# Substitutions in a nanobody against 4a-hydroxytetrahydrobiopterin dehydratase

The target was 4a-hydroxytetrahydrobiopterin dehydratase from Betaproteobacteria.

Target sequence: MAEFSGEWSVQKRPPRLARRYEFASYGATRGFLDDLAALSEQLGCYPDLNFARTHVNVSLGMNGEEPGTMERDFAMAADAIATRHAS

Starting nanobody, numbered sequentially: QVQLQESGGGLVQAGGSLRLSCAASGRTSFINAMGWFRQAPGKEREFVATINLRGGTTYYTDSVKGRFTISRDNAKNTVYLQMNSLKPDDTAVYYCAANPLWTDKTRRPSSYDYWGQGTQVTVSS

Predicted complex (target, then binder):
């Protein structure tokens, strides 16, 4: 059972966990960004973000070649949040 | 994923007490909000209580303040609702809910991604 979407990529040099999200509107994109900010504060995990009107690229640094507990928790929560904004 | 199982419901006389439990299983480490909602026959599901799993902050609907207490045992991945001074109006199916985020919106059913199947509480007069 996958812990987070297979659309997350694991990069090795430098080690990062990354995903792109797309939304139907600016409002959905903004809502997702607001919720990600809250998620970051709750987990103490602060990704690099690159975004535009209808997409968000999320990138988390990793300390090793595999995601740790915090990166996996962030990715799973971000996926659930994104689903809530998908319409 | 995340599964929630409620227990502790039953029949009790007015003025009595019940303690509900909600055990969370699966991948639960990303869950930061848990709460209780209830639904009486013919009515919409309504907010009862919610707890922030990281800081312990709680909110209650006005009709249960002073009578109900929500609490958590993080080691057991379980949240409790202690219901004292029960009234016939408290009769409902009680649902446990969980969500990754704790916000001012966690008092709305639409803010929760994960739900249990419910446990019946019946308060006789």
């Amino acid at each position: 059972m996958a812990e987070f979407s297979g659309e997350w990529s694991v990069q090795k040099r430098p080690p990062r966990l990354a995903r792109r999200y797309e939304f139907a509107s600016y409002g959905a994109t903004r809502g997702f960004l607001d919720d990600l900010a809250a998620l970051s504060e709750q987990l103490g995990c602060y990704p690099d973000l690159n975004f535009a009107r209808t997409h968000v690229n999320v990138s988390l640094g990793m300390n090793g070649e595999e995601p740790g507990t915090m990166e996996r928790d962030f990715a799973m929560a971000a996926d659930a949040i994104a689903t809530r904004h998908a319409s | 994923q995340v599964q929630l199982q409620e227990s502790g419901g039953g029949l009790v006389q007015a003025g009595g007490s019940l303690r509900l439990s909600c055990a969370a299983s699966g991948r639960t480490s990303f869950i930061n909000a848990m709460g209780w909602f209830r639904q009486a026959p013919g009515k919409e599901r309504e907010f009862v209580a919610t707890i922030n799993l990281r800081g312990g902050t709680t909110y209650y609907t006005d009709s249960v303040k002073g009578r109900f207490t929500i609490s958590r045992d993080n080691a057991k991945n379980t949240v409790y609702l202690q219901m004292n001074s029960l009234k016939p109006d408290d009769t409902a199916v009680y649902y446990c809910a969980a969500n990754p985020l704790w916000t001012d919106k966690t008092r709305r059913p639409s803010s929760y991604d994960y739900w249990g199947q419910g446990t019946q509480v019946t308060v006789s007069s």

All structures and binding effects were predicted from modelled interfaces rather than measured.

## CDR3 and the target's helices

Predicted binding after S111G in CDR3 was tentatively unchanged from the starting design, which served as the reference. Serine and glycine both only grazed target Arg84. Contacts from binder Arg27 to target Glu3 and binder Asn32 to target Gln42 lapsed without evident cost.

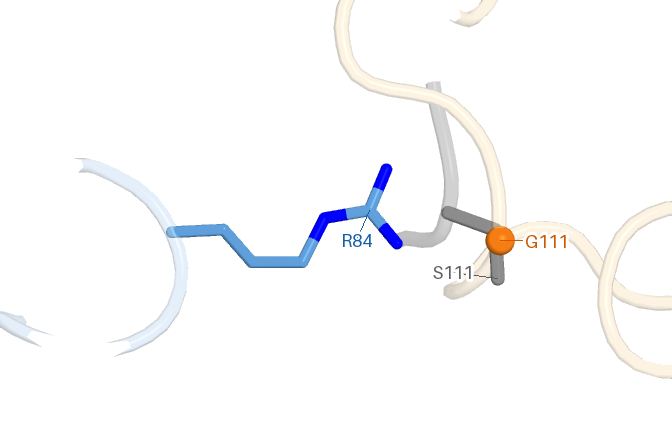
S111G near target Arg84, with the old side chain gray, the new orange and target residues blue, as in all close-ups. In every panel, a dashed line is a polar contact in that particular model; the text counts only contacts that most of the models share.

The modelled interface of the L101G mutant was likely far worse than that of the reference. Binder Leu101 had nestled against target Asp35, Ala38, Leu39 and Ile81, whereas the mutant could not be placed reliably. Removing the side chain presumably emptied a largely hydrophobic site.

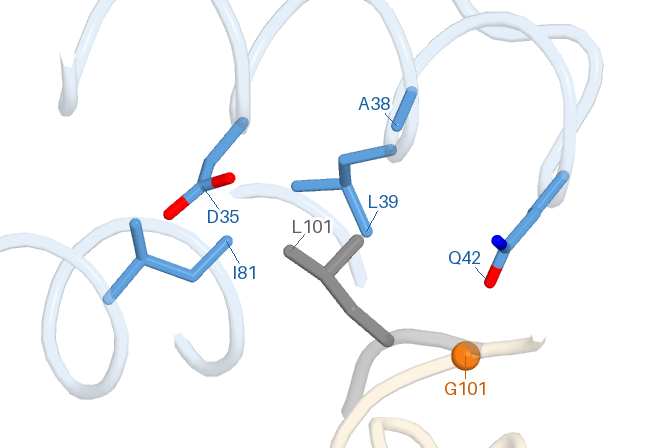
L101G overlaid on the reference pose, with target Asp35, Ala38, Leu39, Gln42 and Ile81.

According to the structural model, W102F with S110R left binding essentially unaffected. These CDR3 positions kept their backbone hydrogen bonds to target Gln42 and Arg84, respectively. Main-chain bonding may explain why the side chains could be exchanged.

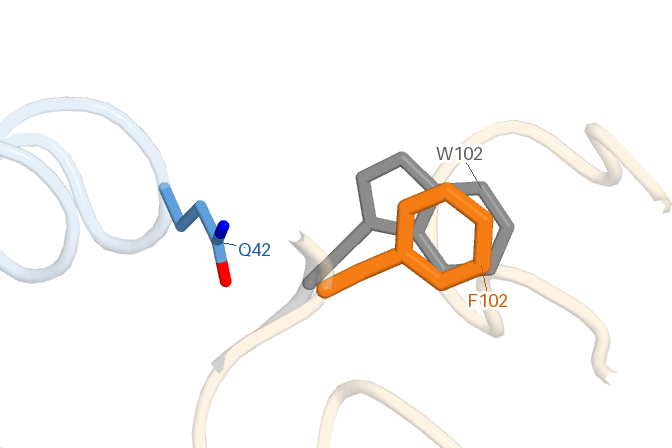
W102F beside target Gln42.

## CDR1 and its neighboring loops

Predicted engagement of the target by the mutant combining F30L, S111P, D113E and Y114H waned. Binder Phe30 had lain against target Asp73, Met76 and Ala77, and binder Asp113 had paired with target Arg84, while positions 111 and 114 made only glancing contact. The mutant had no dependable pose, and no single substitution could be blamed.

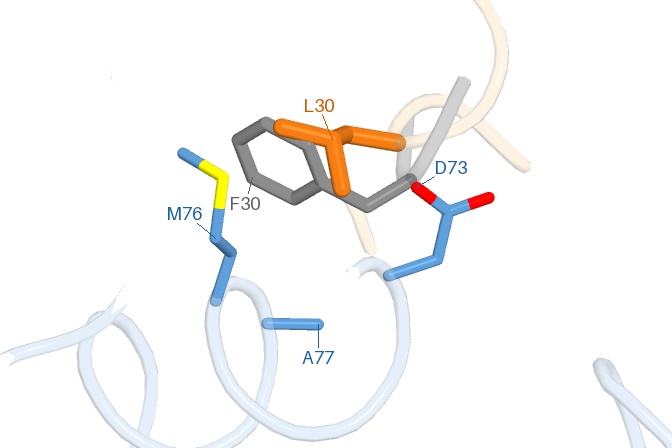
F30L with target Asp73, Met76 and Ala77.

With N32F introduced in CDR1, predicted affinity held steady. The ring extended this position's packing from target Gln42 to Leu43, and binder Tyr114 settled against target Ala80. These gains were perhaps offset as binder Arg54 released target Gln42 and binder Arg27 lost its salt bridge to Glu3.

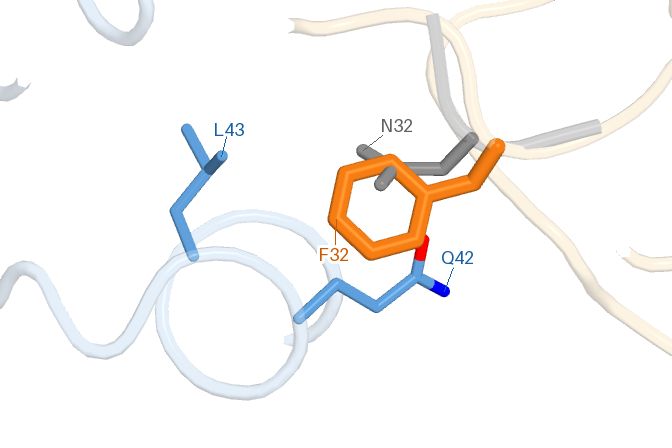
N32F with target Gln42 and Leu43.

Modelled binding after F30Y and R54K appeared unchanged. Tyrosine covered the same target residues as phenylalanine, suggesting that either ring suited the site. In CDR2, lysine kept the hydrogen bond to the target's Gln42 backbone but lost arginine's packing on Gln42 and Leu43. Binder Asn32 also slipped off Gln42.

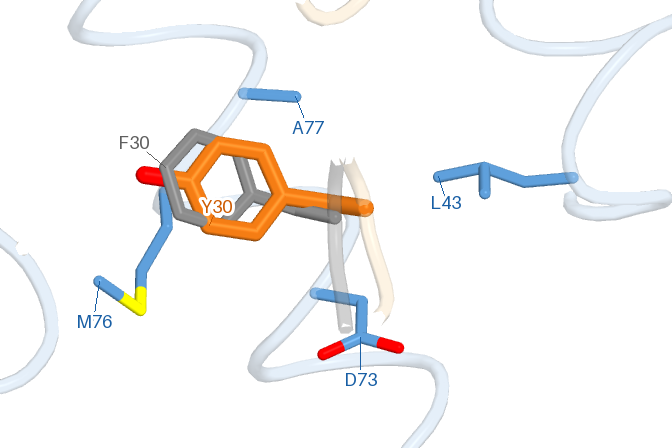
F30Y with target Leu43, Asp73, Met76 and Ala77.

## CDR3 between target Arg84 and Leu39

The predicted interface of S110Q was likely on a par with the reference. The backbone hydrogen bond from this position to target Arg84 gave way to a faint contact, so that bond seemed dispensable.

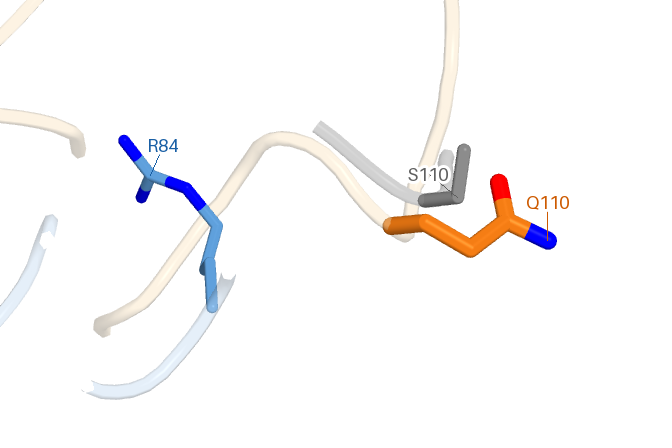
S110Q near target Arg84.

In the structural model, S111P decreased binding and left no reliable pose. Serine had scarcely reached target Arg84, so proline's constrained backbone was a likelier cause than lost contact. This substitution could also have accounted for the decline of the earlier mutant containing it.

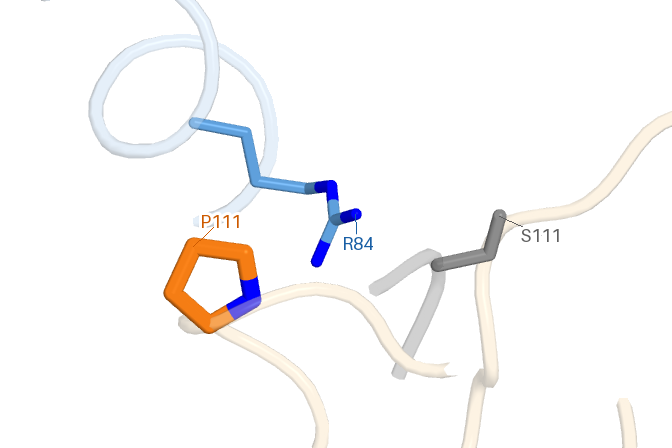
S111P overlaid on the reference pose, with target Arg84.

Computed engagement by the L101P and D113F mutant weakened. The substitutions removed both the leucine seated against target Leu39 and Ile81 and the carboxylate paired with target Arg84. The pose became uncertain, and either loss could have been responsible.

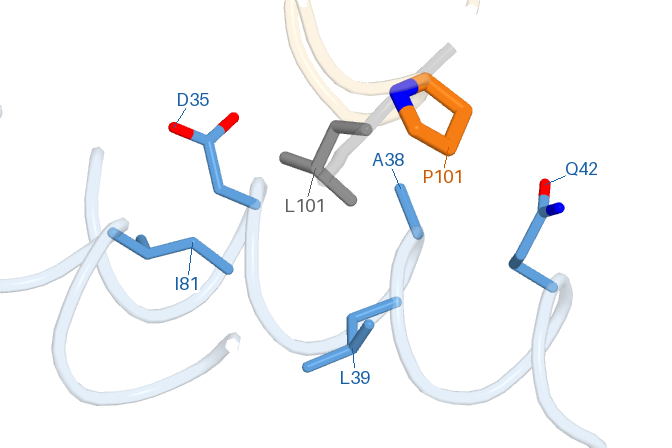
L101P with target Asp35, Ala38, Leu39, Gln42 and Ile81.

With R27I, L101V, S111G and Y114F introduced, predicted affinity stayed level. Binder Ile27 still touched target Met76 but gave up arginine's salt bridges to Glu3 and Asp73, along with its proximity to the like-charged Arg72. The shorter Val101 packed only against target Leu39, and positions 111 and 114 remained marginal. A new salt bridge from binder Lys105 to target Asp35 may have compensated.

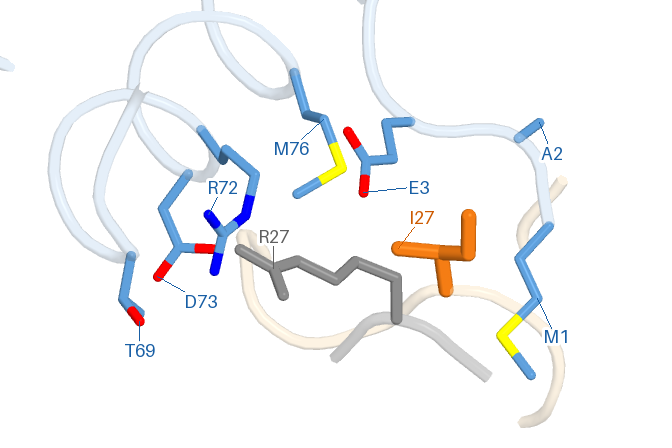
R27I with target Met1, Ala2, Glu3, Thr69, Arg72, Asp73 and Met76.

## The surface around target Gln42

Predicted binding after N32F, G55D, P100V and W102F was tentatively improved, and this mutant became the reference. Binder Pro100 had packed only on target Ala77. Valine also reached Ala80 and Ile81 and formed a backbone hydrogen bond to Gln42, plausibly through the amide hydrogen that proline lacks. Binder Asp113 and Tyr114 closed onto target Ala80, while Arg54 released Gln42.

Binder positions 32 and 102 kept their contacts with target Gln42, and position 55 made no lasting contact. P100V was thus the likeliest contributor, although it was not tested alone.

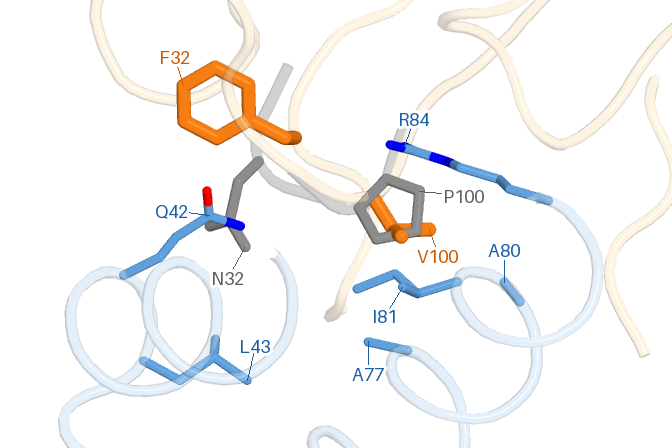
P100V and N32F with target Gln42, Leu43, Ala77, Ala80, Ile81 and Arg84.

The modelled interface of T103D in CDR3 was likely better than that of the reference, and the substitution was retained. Neither threonine nor aspartate touched the target consistently, but binder Ser111 gained a backbone hydrogen bond to target Arg84. The benefit may have arisen indirectly, through loop conformation.

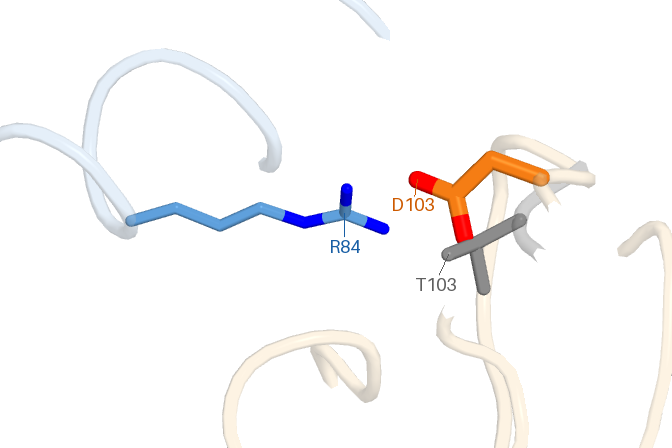
T103D with target Arg84.

According to the model, F32S had little effect on binding. Serine replaced the ring's packing on target Gln42 with a hydrogen bond, suggesting that this polar neighbor accepted either interaction. Binder Arg54 returned to Gln42, while Tyr114 drew back from target Ala80.

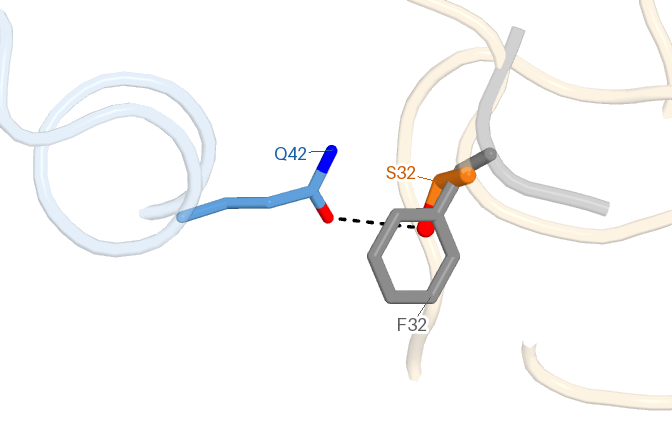
F32S beside target Gln42.

## The length of the CDR3 loop

Predicted engagement by the N99A and T106V mutant intensified, making it the reference. Binder position 99 only skimmed target Arg84 before and after, and position 106 had no persistent contact. Binder Phe32 gained packing on target Leu43 as Tyr114 lost it on Ala80. These shifts did not clearly explain the improvement.

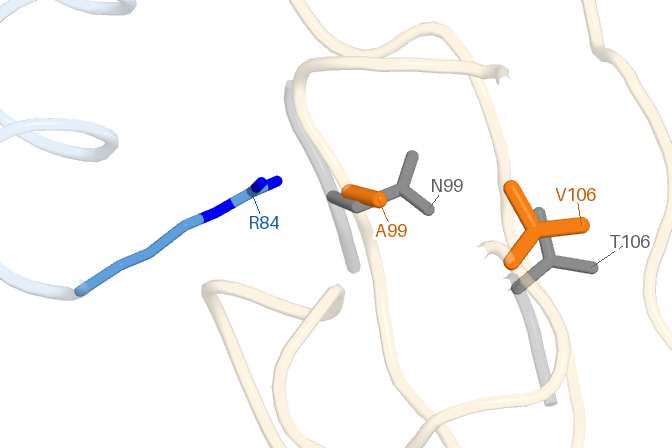
N99A and T106V with target Arg84.

With Y114F introduced, computed affinity held steady. Removing the hydroxyl ended a tenuous contact with target Ala80, which apparently contributed little.

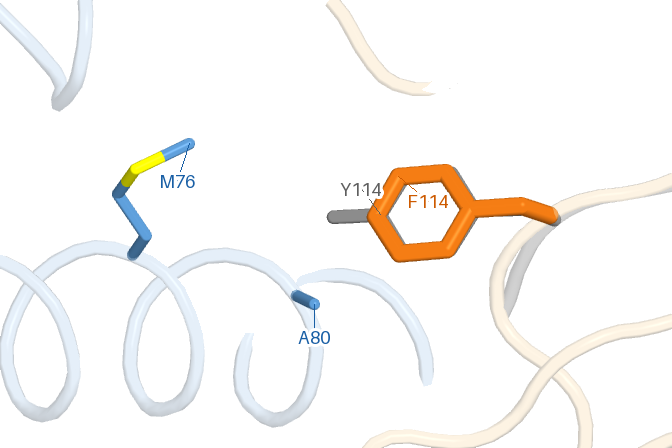
Y114F with target Met76 and Ala80.

Predicted binding after F32D, V100P, D103T and S111Y appeared sharply reduced, and no trustworthy pose emerged. Aspartate put a charge where binder Phe32 had covered target Gln42 and Leu43. Proline replaced the valine that had bonded to Gln42 and packed on Ala77, Ala80 and Ile81, and tyrosine added bulk where Ser111 had bonded to target Arg84. Reverting Asp103 undid an earlier gain, despite removing a like charge near target Asp35. The individual effects could not be separated.

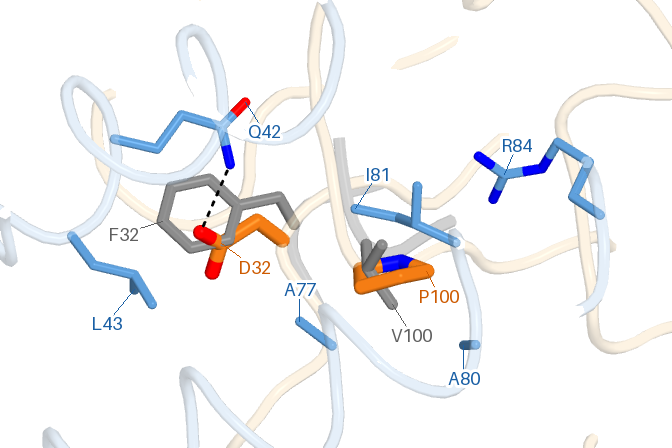
V100P and F32D with target Gln42, Leu43, Ala77, Ala80, Ile81 and Arg84.

The predicted interface of S111G was likely better than that of the reference, and the substitution was kept. Glycine preserved serine's backbone hydrogen bond to target Arg84, so the contacts offered no direct explanation. The same substitution had been neutral in the starting design, which lacked this bond, and glycine's flexibility may have helped only in the altered loop.

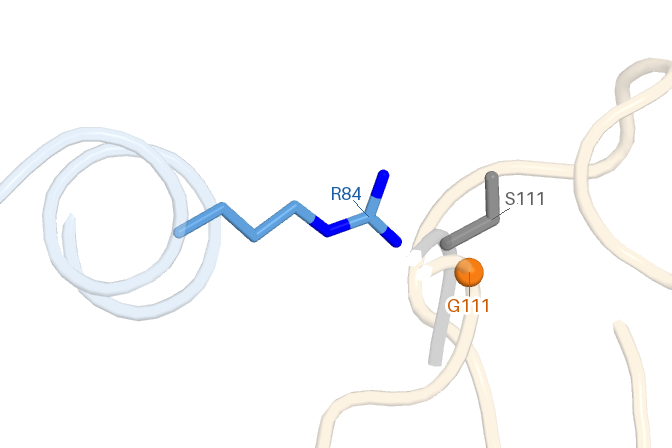
S111G beside target Arg84.

## Requirements of the target surface

The best design carried N32F, G55D, N99A, P100V, W102F, T103D, T106V and S111G. It was predicted to bind far better than the starting nanobody, with moderate confidence in the modelled interface.

Final sequence: QVQLQESGGGLVQAGGSLRLSCAASGRTSFIFAMGWFRQAPGKEREFVATINLRDGTTYYTDSVKGRFTISRDNAKNTVYLQMNSLKPDDTAVYYCAAAVLFDDKVRRPSGYDYWGQGTQVTVSS

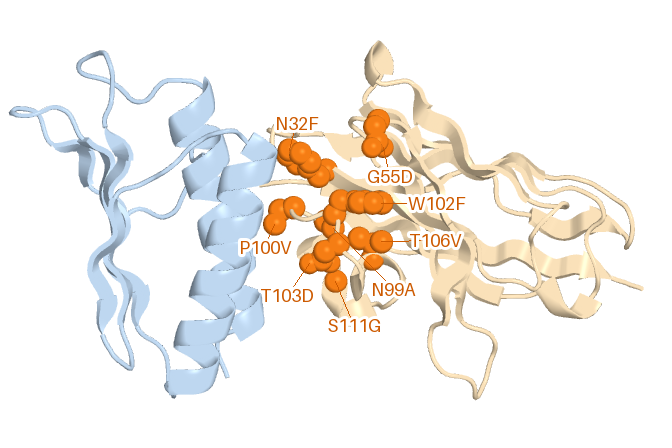
The final complex, with the target pale blue, the binder pale orange and side chains differing from the start as orange spheres.

The predictions favored nonpolar side chains against the target's helices: valine at binder position 100 over Ala77, Ala80 and Ile81, leucine at 101 against Ala38, Leu39 and Ile81, and an aromatic ring at 30 over Met76 and Ala77. Position 32 accepted phenylalanine, asparagine or serine.

Polar contacts framed this core. Binder positions 100 and 102 formed backbone hydrogen bonds to target Gln42, while target Arg84 was held by Asp113 and by a backbone bond from position 111, where glycine was ultimately preferred. Binder Arg27 and Ser29 engaged target Asp73, although Arg27 was replaceable in one combination. Aspartate at 103 was favored despite lying near target Asp35.

The predictions argued most clearly against glycine at binder position 101 and proline at 111. Proline at 100 or 101, aspartate at 32, tyrosine at 111 and replacement of Asp113 also warranted caution, though their costs were seen only alongside other substitutions.